# Mutating a minibinder against a RelE/ParE family toxin

A tyrosine projected from one of the target's helices, and the starting binder's β-strands gathered around its ring. The target was a type II toxin-antitoxin system RelE/ParE family toxin from Lactococcus hodotermopsidis, possibly just one domain of it, and the binder was a 92-residue minibinder.

Target sequence: MRMLVTDSFYEDYNGIIKFLIENNATQKYIAKVESEIKQALDSIEESPYGNPKIEDTPFRKKIRFKYITLYVIYDEFVRVARVFHEKEDWINELD

Starting binder sequence: LKYWIVVDENFSIALIVKDGILYVVLFKFSLKKRTIGSGVYVASNVKVSDDEIVIETEEGTVVFDISDRSPKIRKKVKEMVKKALKVYKEMQ

This is the structural model for those sequences.
């Protein structure tokens, strides 16, 4: 199934990396975070139906390491919408 | 911390300067190869041509193809890199 990664995801992802740098994360830890988010996207592409839907929304969530990736399945593609740290109030950011 | 970003379809690049360190954050999804190319690099220099971004790191040179981007996006990346390098060099 084809995957479309959106502008909002890129802004979230770069925001995560920026946050880690601001808080003096080591390069090793930043690389771990990058790798885990990349692997979450690989998993979504391989098994889009393998993750739970969020009730009352079209979103599914993939939890990997400390990050939650939100995506929507359409007839012919998957739209990857957002990525948040597990401690963020990401439910209130869904409209 | 200083932060710049360019986002395009299936592509982003951000530059971050903090405490005299330049970070390059790249993320690209290749529709043709169906692969994700990504990296966070500590850079001493960044060069942008019409076809590529060249990142100089302690571990070597990383080359990132941008020939599939519009001239407008390539120009935005070039201008952003110029601004970020100016800030970075002033901290050296």
């Amino acid at each position: 199934m084809r995957m479309l990664v959106t502008d909002s995801f890129y802004e979230d992802y770069n925001g995560i990396i920026k946050f880690l740098i601001e808080n003096n994360a080591t390069q090793k830890y930043i690389a771990k975070v990058e790798s885990e988010i990349k692997q979450a996207l690989d998993s979504i592409e391989e098994s889009p139906y393998g993750n739970p839907k969020i009730e009352d929304t079209p979103f599914r969530k993939k939890i990997r390491f400390k990050y939650i990736t939100l995506y929507v399945i359409y007839d012919e593609f998957v739209r990857v919408a957002r990525v948040f740290h597990e401690k963020e109030d990401w439910i209130n950011e869904l409209d | 911390l200083k932060y710049w970003i360019v986002v395009d379809e299936n592509f982003s690049i951000a530059l971050i300067v903090k405490d005299g360190i330049l970070y390059v954050v790249l993320f690209k999804f290749s529709l043709k190869k169906r692969t994700i190319g990504s990296g966070v690099y500590v850079a001493s220099n960044v060069k942008v041509s019409d076809d590529e971004i060249v990142i100089e790191t302690e571990e070597g040179t990383v080359v990132f193809d941008i020939s599939d981007r519009s001239p407008k996006i390539r120009k935005k990346v070039k201008e952003m890199v110029k601004k970020a390098l100016k800030v970075y060099k002033e901290m050296q």

All structures and binding effects here were computed, and only experiments could confirm them. Each design was made from, and compared with, the best one so far, called the template.

## Leu31Pro

Leu31Pro came out ahead in the prediction and became the template. In a binder loop, the leucine had only grazed the target's Arg2 and Met3. Proline made no lasting contact, while the binder's nearby Phe29 gained packing against the target's Val5. Removing a bulky, little-used side chain may have let this edge settle.

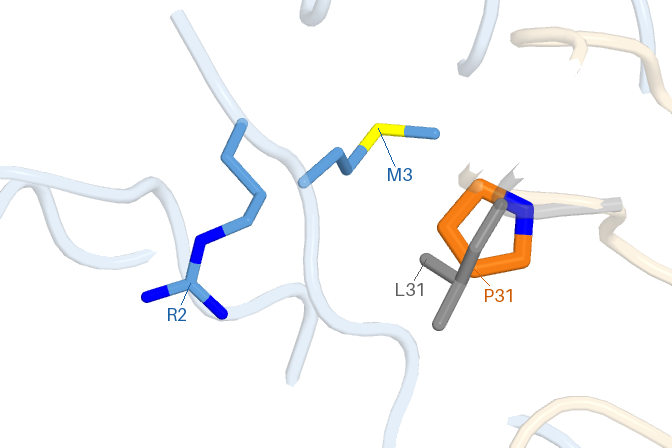
Leu31Pro beside the target's Arg2 and Met3, with the old side chain gray, the new one orange and target residues blue. In every panel, a dashed line is a polar contact in that particular model; the text counts only contacts that most of the models share.

## Phe29Tyr

Phe29Tyr came out ahead in the prediction and was carried forward. On the binder's third strand, phenylalanine had rested against the target's Met3 and Val5. Tyrosine kept that packing, reached the target's Glu45, and hydrogen-bonded to both Glu45 and the Met3 backbone. The binder's Asn10 also gained a backbone-to-backbone hydrogen bond with the target's Val5. A ring tipped with a hydroxyl probably suited this greasy patch with a polar rim.

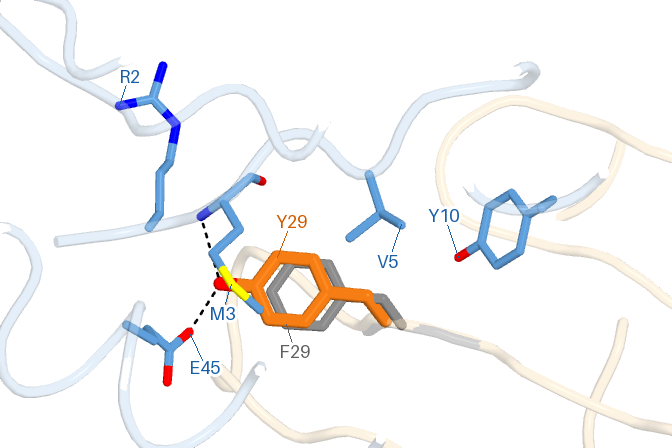
Phe29Tyr with the target's Arg2, Met3, Val5, Tyr10 and Glu45.

## Val7Lys

With Val7Lys, the prediction stayed level and the template stood. Lysine preserved this first-strand position's packing on the target's Asp7 and Tyr10 and added a salt bridge to its Glu11. Surface charge pairs often yield little, because both partners give up water and freedom of movement.

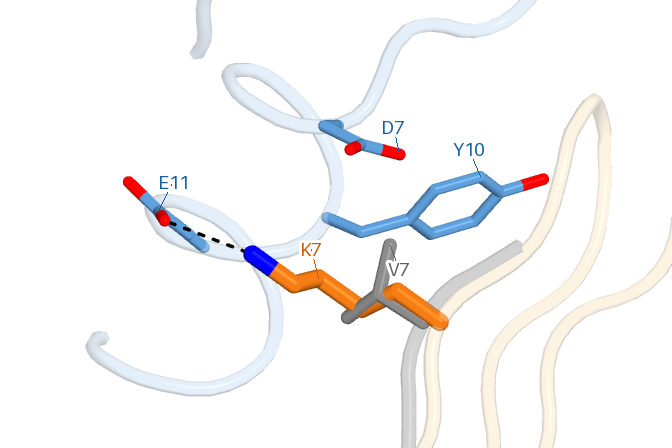
Val7Lys with the target's Asp7, Tyr10 and Glu11.

## Ser12Asn

Ser12Asn came out behind in the prediction and was dropped. Like serine, asparagine on the second strand lay against the target's Tyr10 and hydrogen-bonded to its Asn14. Farther away, however, the binder's Tyr29 lost its bond to the target's Met3 backbone, and the binder's Arg34 stopped packing on the target's Met1 and Glu45. The larger side chain may have nudged the whole sheet out of position.

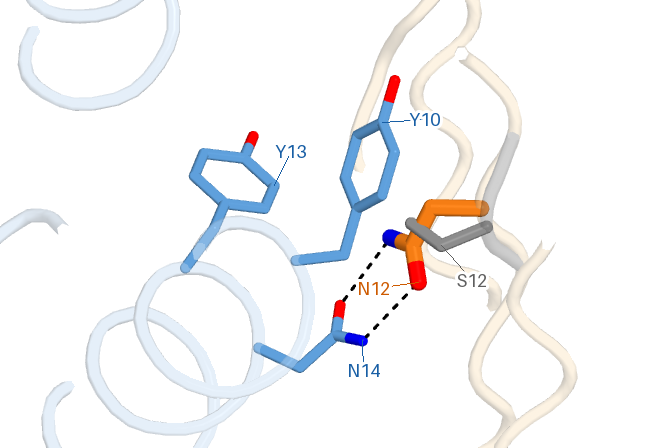
Ser12Asn with the target's Tyr10, Tyr13 and Asn14.

## Phe11Gln

Phe11Gln left the prediction essentially unchanged and was not kept. This second-strand residue had hydrogen-bonded to the target's Tyr10 through its backbone, whereas glutamine hardly met that tyrosine. The binder's Asn10 also lost its bonds to the target's Val5 backbone. The contacts did not explain why these losses cost so little.

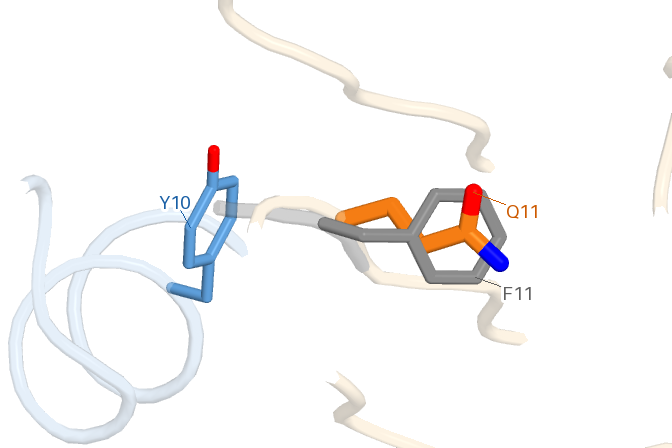
Phe11Gln beside the target's Tyr10.

## Ile5Leu and Phe27Met

Together, Ile5Leu and Phe27Met came out ahead in the prediction, and both entered the template. On the first strand, leucine retained isoleucine's contact with the target's Asn14 and extended to its Glu11. On the third, phenylalanine had packed on the target's Phe9, Tyr10, Tyr13 and Leu41. Methionine kept the tyrosines, gave up the others and reached the target's Lys38.

The binder's Ile36 also gained packing on the target's Met3 and Asp42. A flexible methionine may have fitted between the helices more easily than a rigid ring, but neither mutation was tried alone, so the credit belonged to the pair.

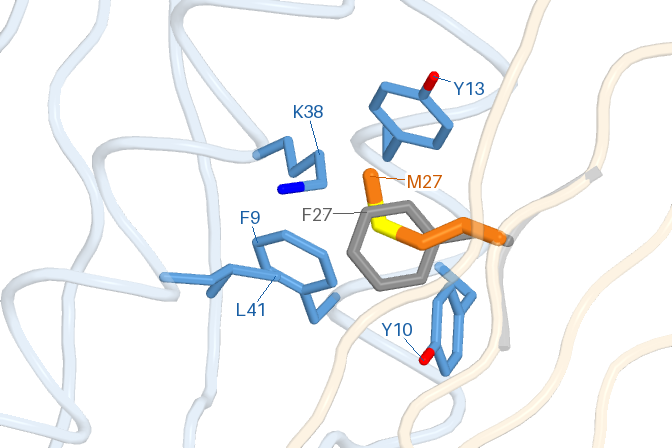
Phe27Met with the target's Phe9, Tyr10, Tyr13, Lys38 and Leu41.

## Tyr23Trp

The Tyr23Trp design came out even with the template in the prediction and was set aside. Its larger third-strand ring spread from the target's Ile21 onto Gln27 and Ile30. Meanwhile, the binder's Lys18 lost its hydrogen bond to the target's Ile21 backbone, which perhaps offset the added packing.

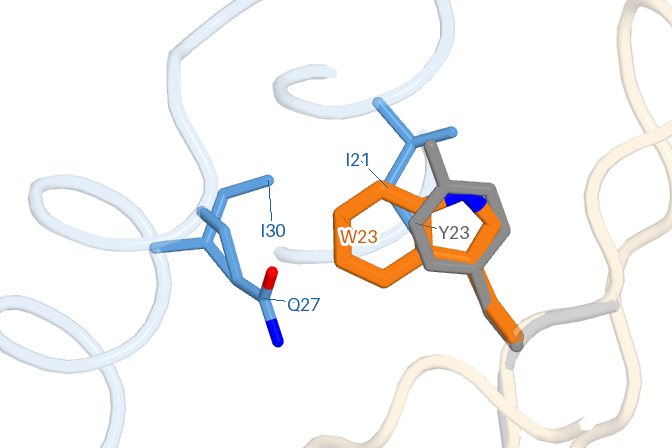
Tyr23Trp with the target's Ile21, Gln27 and Ile30.

## Glu9Leu and Val25Asn

Combining Glu9Leu with Val25Asn made no clear difference to the prediction, and neither was retained. The loop residue at position 9 touched the target's Leu4 before and after. On the third strand, asparagine kept valine's packing on the target's Tyr13 and Ile17 and added hydrogen bonds to its Tyr13 and Asn14.

Elsewhere, the binder's Val40 lost the target's Ile17, and the binder's Asn10 lost its backbone bond to the target's Tyr10. The new bonds may only have repaid the cost of burying an amide, although the pairing concealed each mutation's own effect.

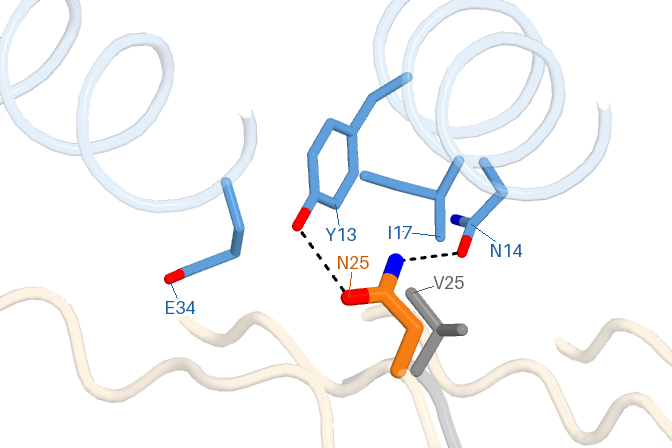
Val25Asn with the target's Tyr13, Asn14, Ile17 and Glu34.

## Leu5Tyr

Leu5Tyr finished level in the prediction, so leucine stayed. Tyrosine packed on and hydrogen-bonded to the target's Glu11 but left its Asn14, which the binder's Tyr3 picked up. This polar stretch of helix seemed to accommodate either arrangement.

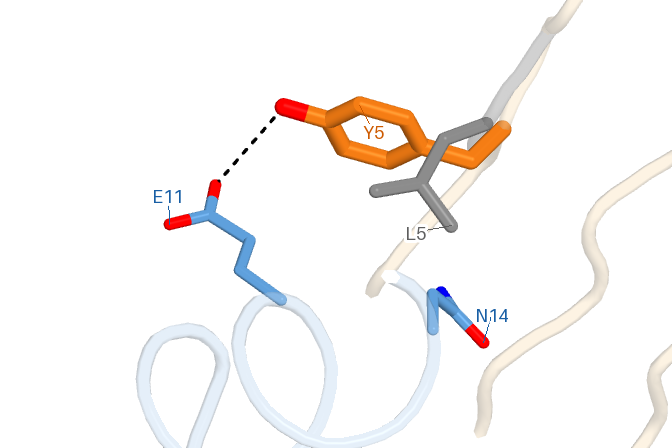
Leu5Tyr with the target's Glu11 and Asn14.

## Ser38Gln

In the prediction, Ser38Gln came out behind, and serine was kept. On the fourth strand, serine had hydrogen-bonded to the target's Glu34. Glutamine bonded to that residue's backbone instead and packed on the target's Glu34 and Lys38.

Although neighboring binder backbone groups gained bonds to Glu34, the binder's Val25, Met27 and Ile36 lost packing on the target's Tyr13, Lys38 and Met3, respectively. The longer side chain apparently bought local contacts at the expense of the wider fit.

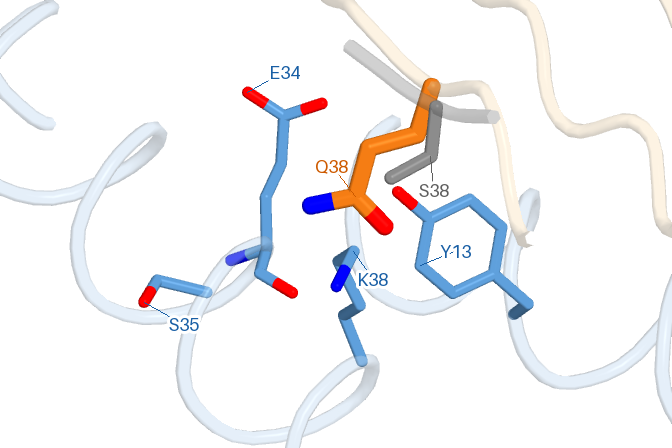
Ser38Gln with the target's Tyr13, Glu34, Ser35 and Lys38.

## Ser12Lys

Ser12Lys came out far behind in the prediction and was discarded. Lysine lay against the target's Tyr10, Tyr13 and Asn14 without serine's hydrogen bond to Asn14. The binder's Leu5, Ala14 and Met27 also lost packing on the target's Glu11, Asn14 and Lys38, respectively.

Asparagine had kept that hydrogen bond and still fallen behind, so limited room was the likelier shared cause. Burying a charge probably added to lysine's penalty.

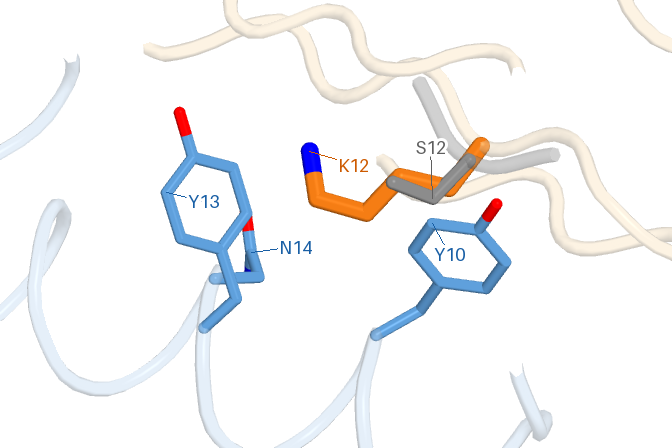
Ser12Lys with the target's Tyr10, Tyr13 and Asn14.

## Pro31Ala

Pro31Ala held level in the prediction, and proline remained. In this template, proline brushed the target's Arg2, while alanine made no persistent contact. Since alanine served equally well, the earlier gain probably came from removing leucine rather than from proline's rigidity.

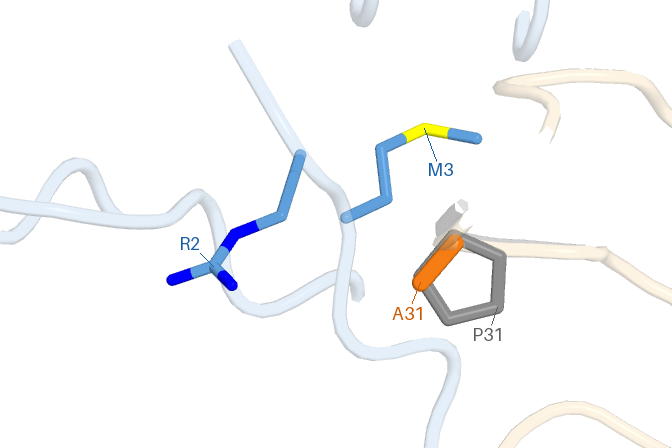
Pro31Ala beside the target's Arg2 and Met3.

## Ile36His

The prediction barely moved with Ile36His, which was not adopted. On the fourth strand, histidine preserved packing on the target's Met3, Lys38 and Leu41 but lost its Asp42. This partly charged surface seemed to accept a polar ring about as readily as a branched hydrocarbon.

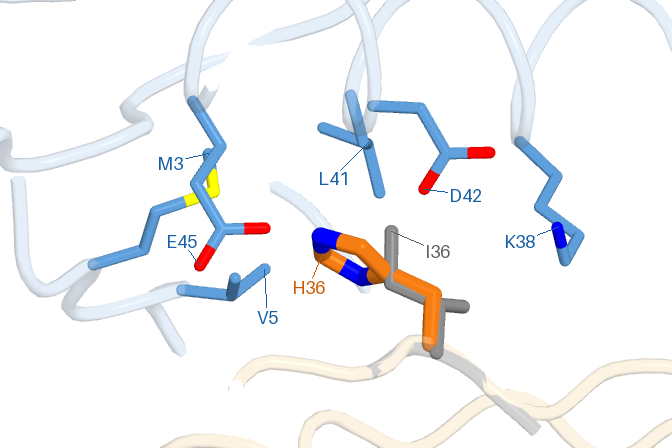
Ile36His with the target's Met3, Val5, Lys38, Leu41, Asp42 and Glu45.

## Lys18Tyr

Lys18Tyr came out neither ahead nor behind in the prediction, leaving the template unchanged. Both second-strand side chains packed on the target's Ile21 and Glu22 and hydrogen-bonded to its Asn24. Tyrosine added packing on Asn24 and exchanged a bond to the Ile21 backbone for one to the Glu22 backbone. Reach and a hydrogen-bonding tip appeared to matter more than charge.

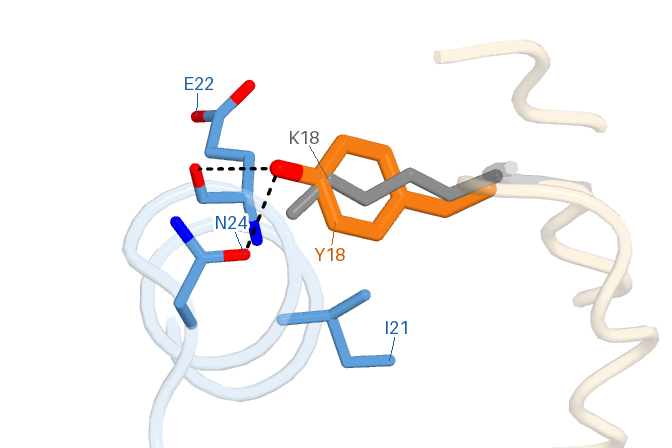
Lys18Tyr with the target's Ile21, Glu22 and Asn24.

## Val42Pro

Val42Pro roughly tied with the template in the prediction and was left out. Either residue packed on the target's Gln27, though with proline the binder's Arg34 lost contact with the target's Met1. Proline often disrupts strands, but it may have been tolerated because it sat at the fringe of the fourth strand's contacts.

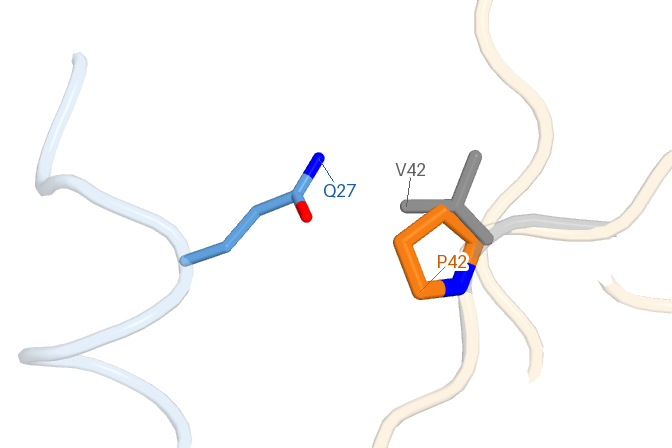
Val42Pro beside the target's Gln27.

## Tyr3Asp

For Tyr3Asp the prediction was again level, and tyrosine stayed. Aspartate kept this first-strand position's packing on the target's Lys18 and added a salt bridge to it. The binder's Leu5 and Ala14 lost their contacts with the target's Glu11 and Asn14, respectively, possibly cancelling any benefit.

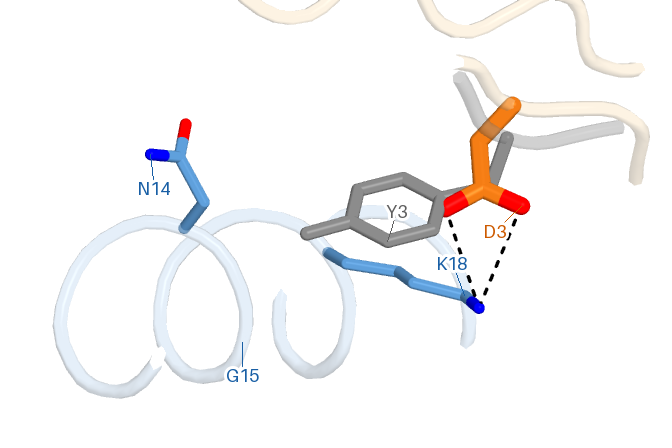
Tyr3Asp with the target's Asn14, Gly15 and Lys18.

## The resulting binder

The best design carried Ile5Leu, Phe27Met, Phe29Tyr and Leu31Pro. It came out far ahead of the starting binder in the prediction, with a confidently modelled interface.

Final binder sequence: LKYWLVVDENFSIALIVKDGILYVVLMKYSPKKRTIGSGVYVASNVKVSDDEIVIETEEGTVVFDISDRSPKIRKKVKEMVKKALKVYKEMQ

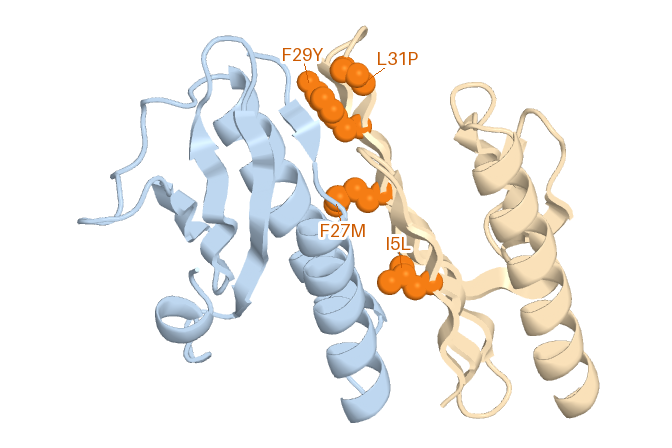
The whole final complex, with the target pale blue, the binder pale orange and side chains that differ from the start as orange spheres.

## What this target wants from a binder

The predictions favored a sheet lying close against the target's Tyr10, Tyr13 and Asn14. That called for a small, hydrogen-bonding serine at binder position 12, with another at 38 facing the target's Glu34. Methionine at 27 packed on the target's tyrosines and was favored together with leucine at 5. Tyrosine at 29 combined packing on the target's Met3 and Val5 with hydrogen bonds to its Met3 backbone and Glu45, while a compact proline or alanine suited position 31.

Binder residues Ile16, Tyr23, Val25 and Val40 covered the hydrophobic patch formed by the target's Ile17, Ile21 and Ile30. Binder positions 3, 7, 11, 18, 23, 36 and 42 each tolerated a substitution, but extra salt bridges or a larger ring brought no clear predicted gain. Above all, the predictions argued against longer side chains at binder positions 12 and 38, especially lysine at 12, where enlargement came with lost packing elsewhere in the interface.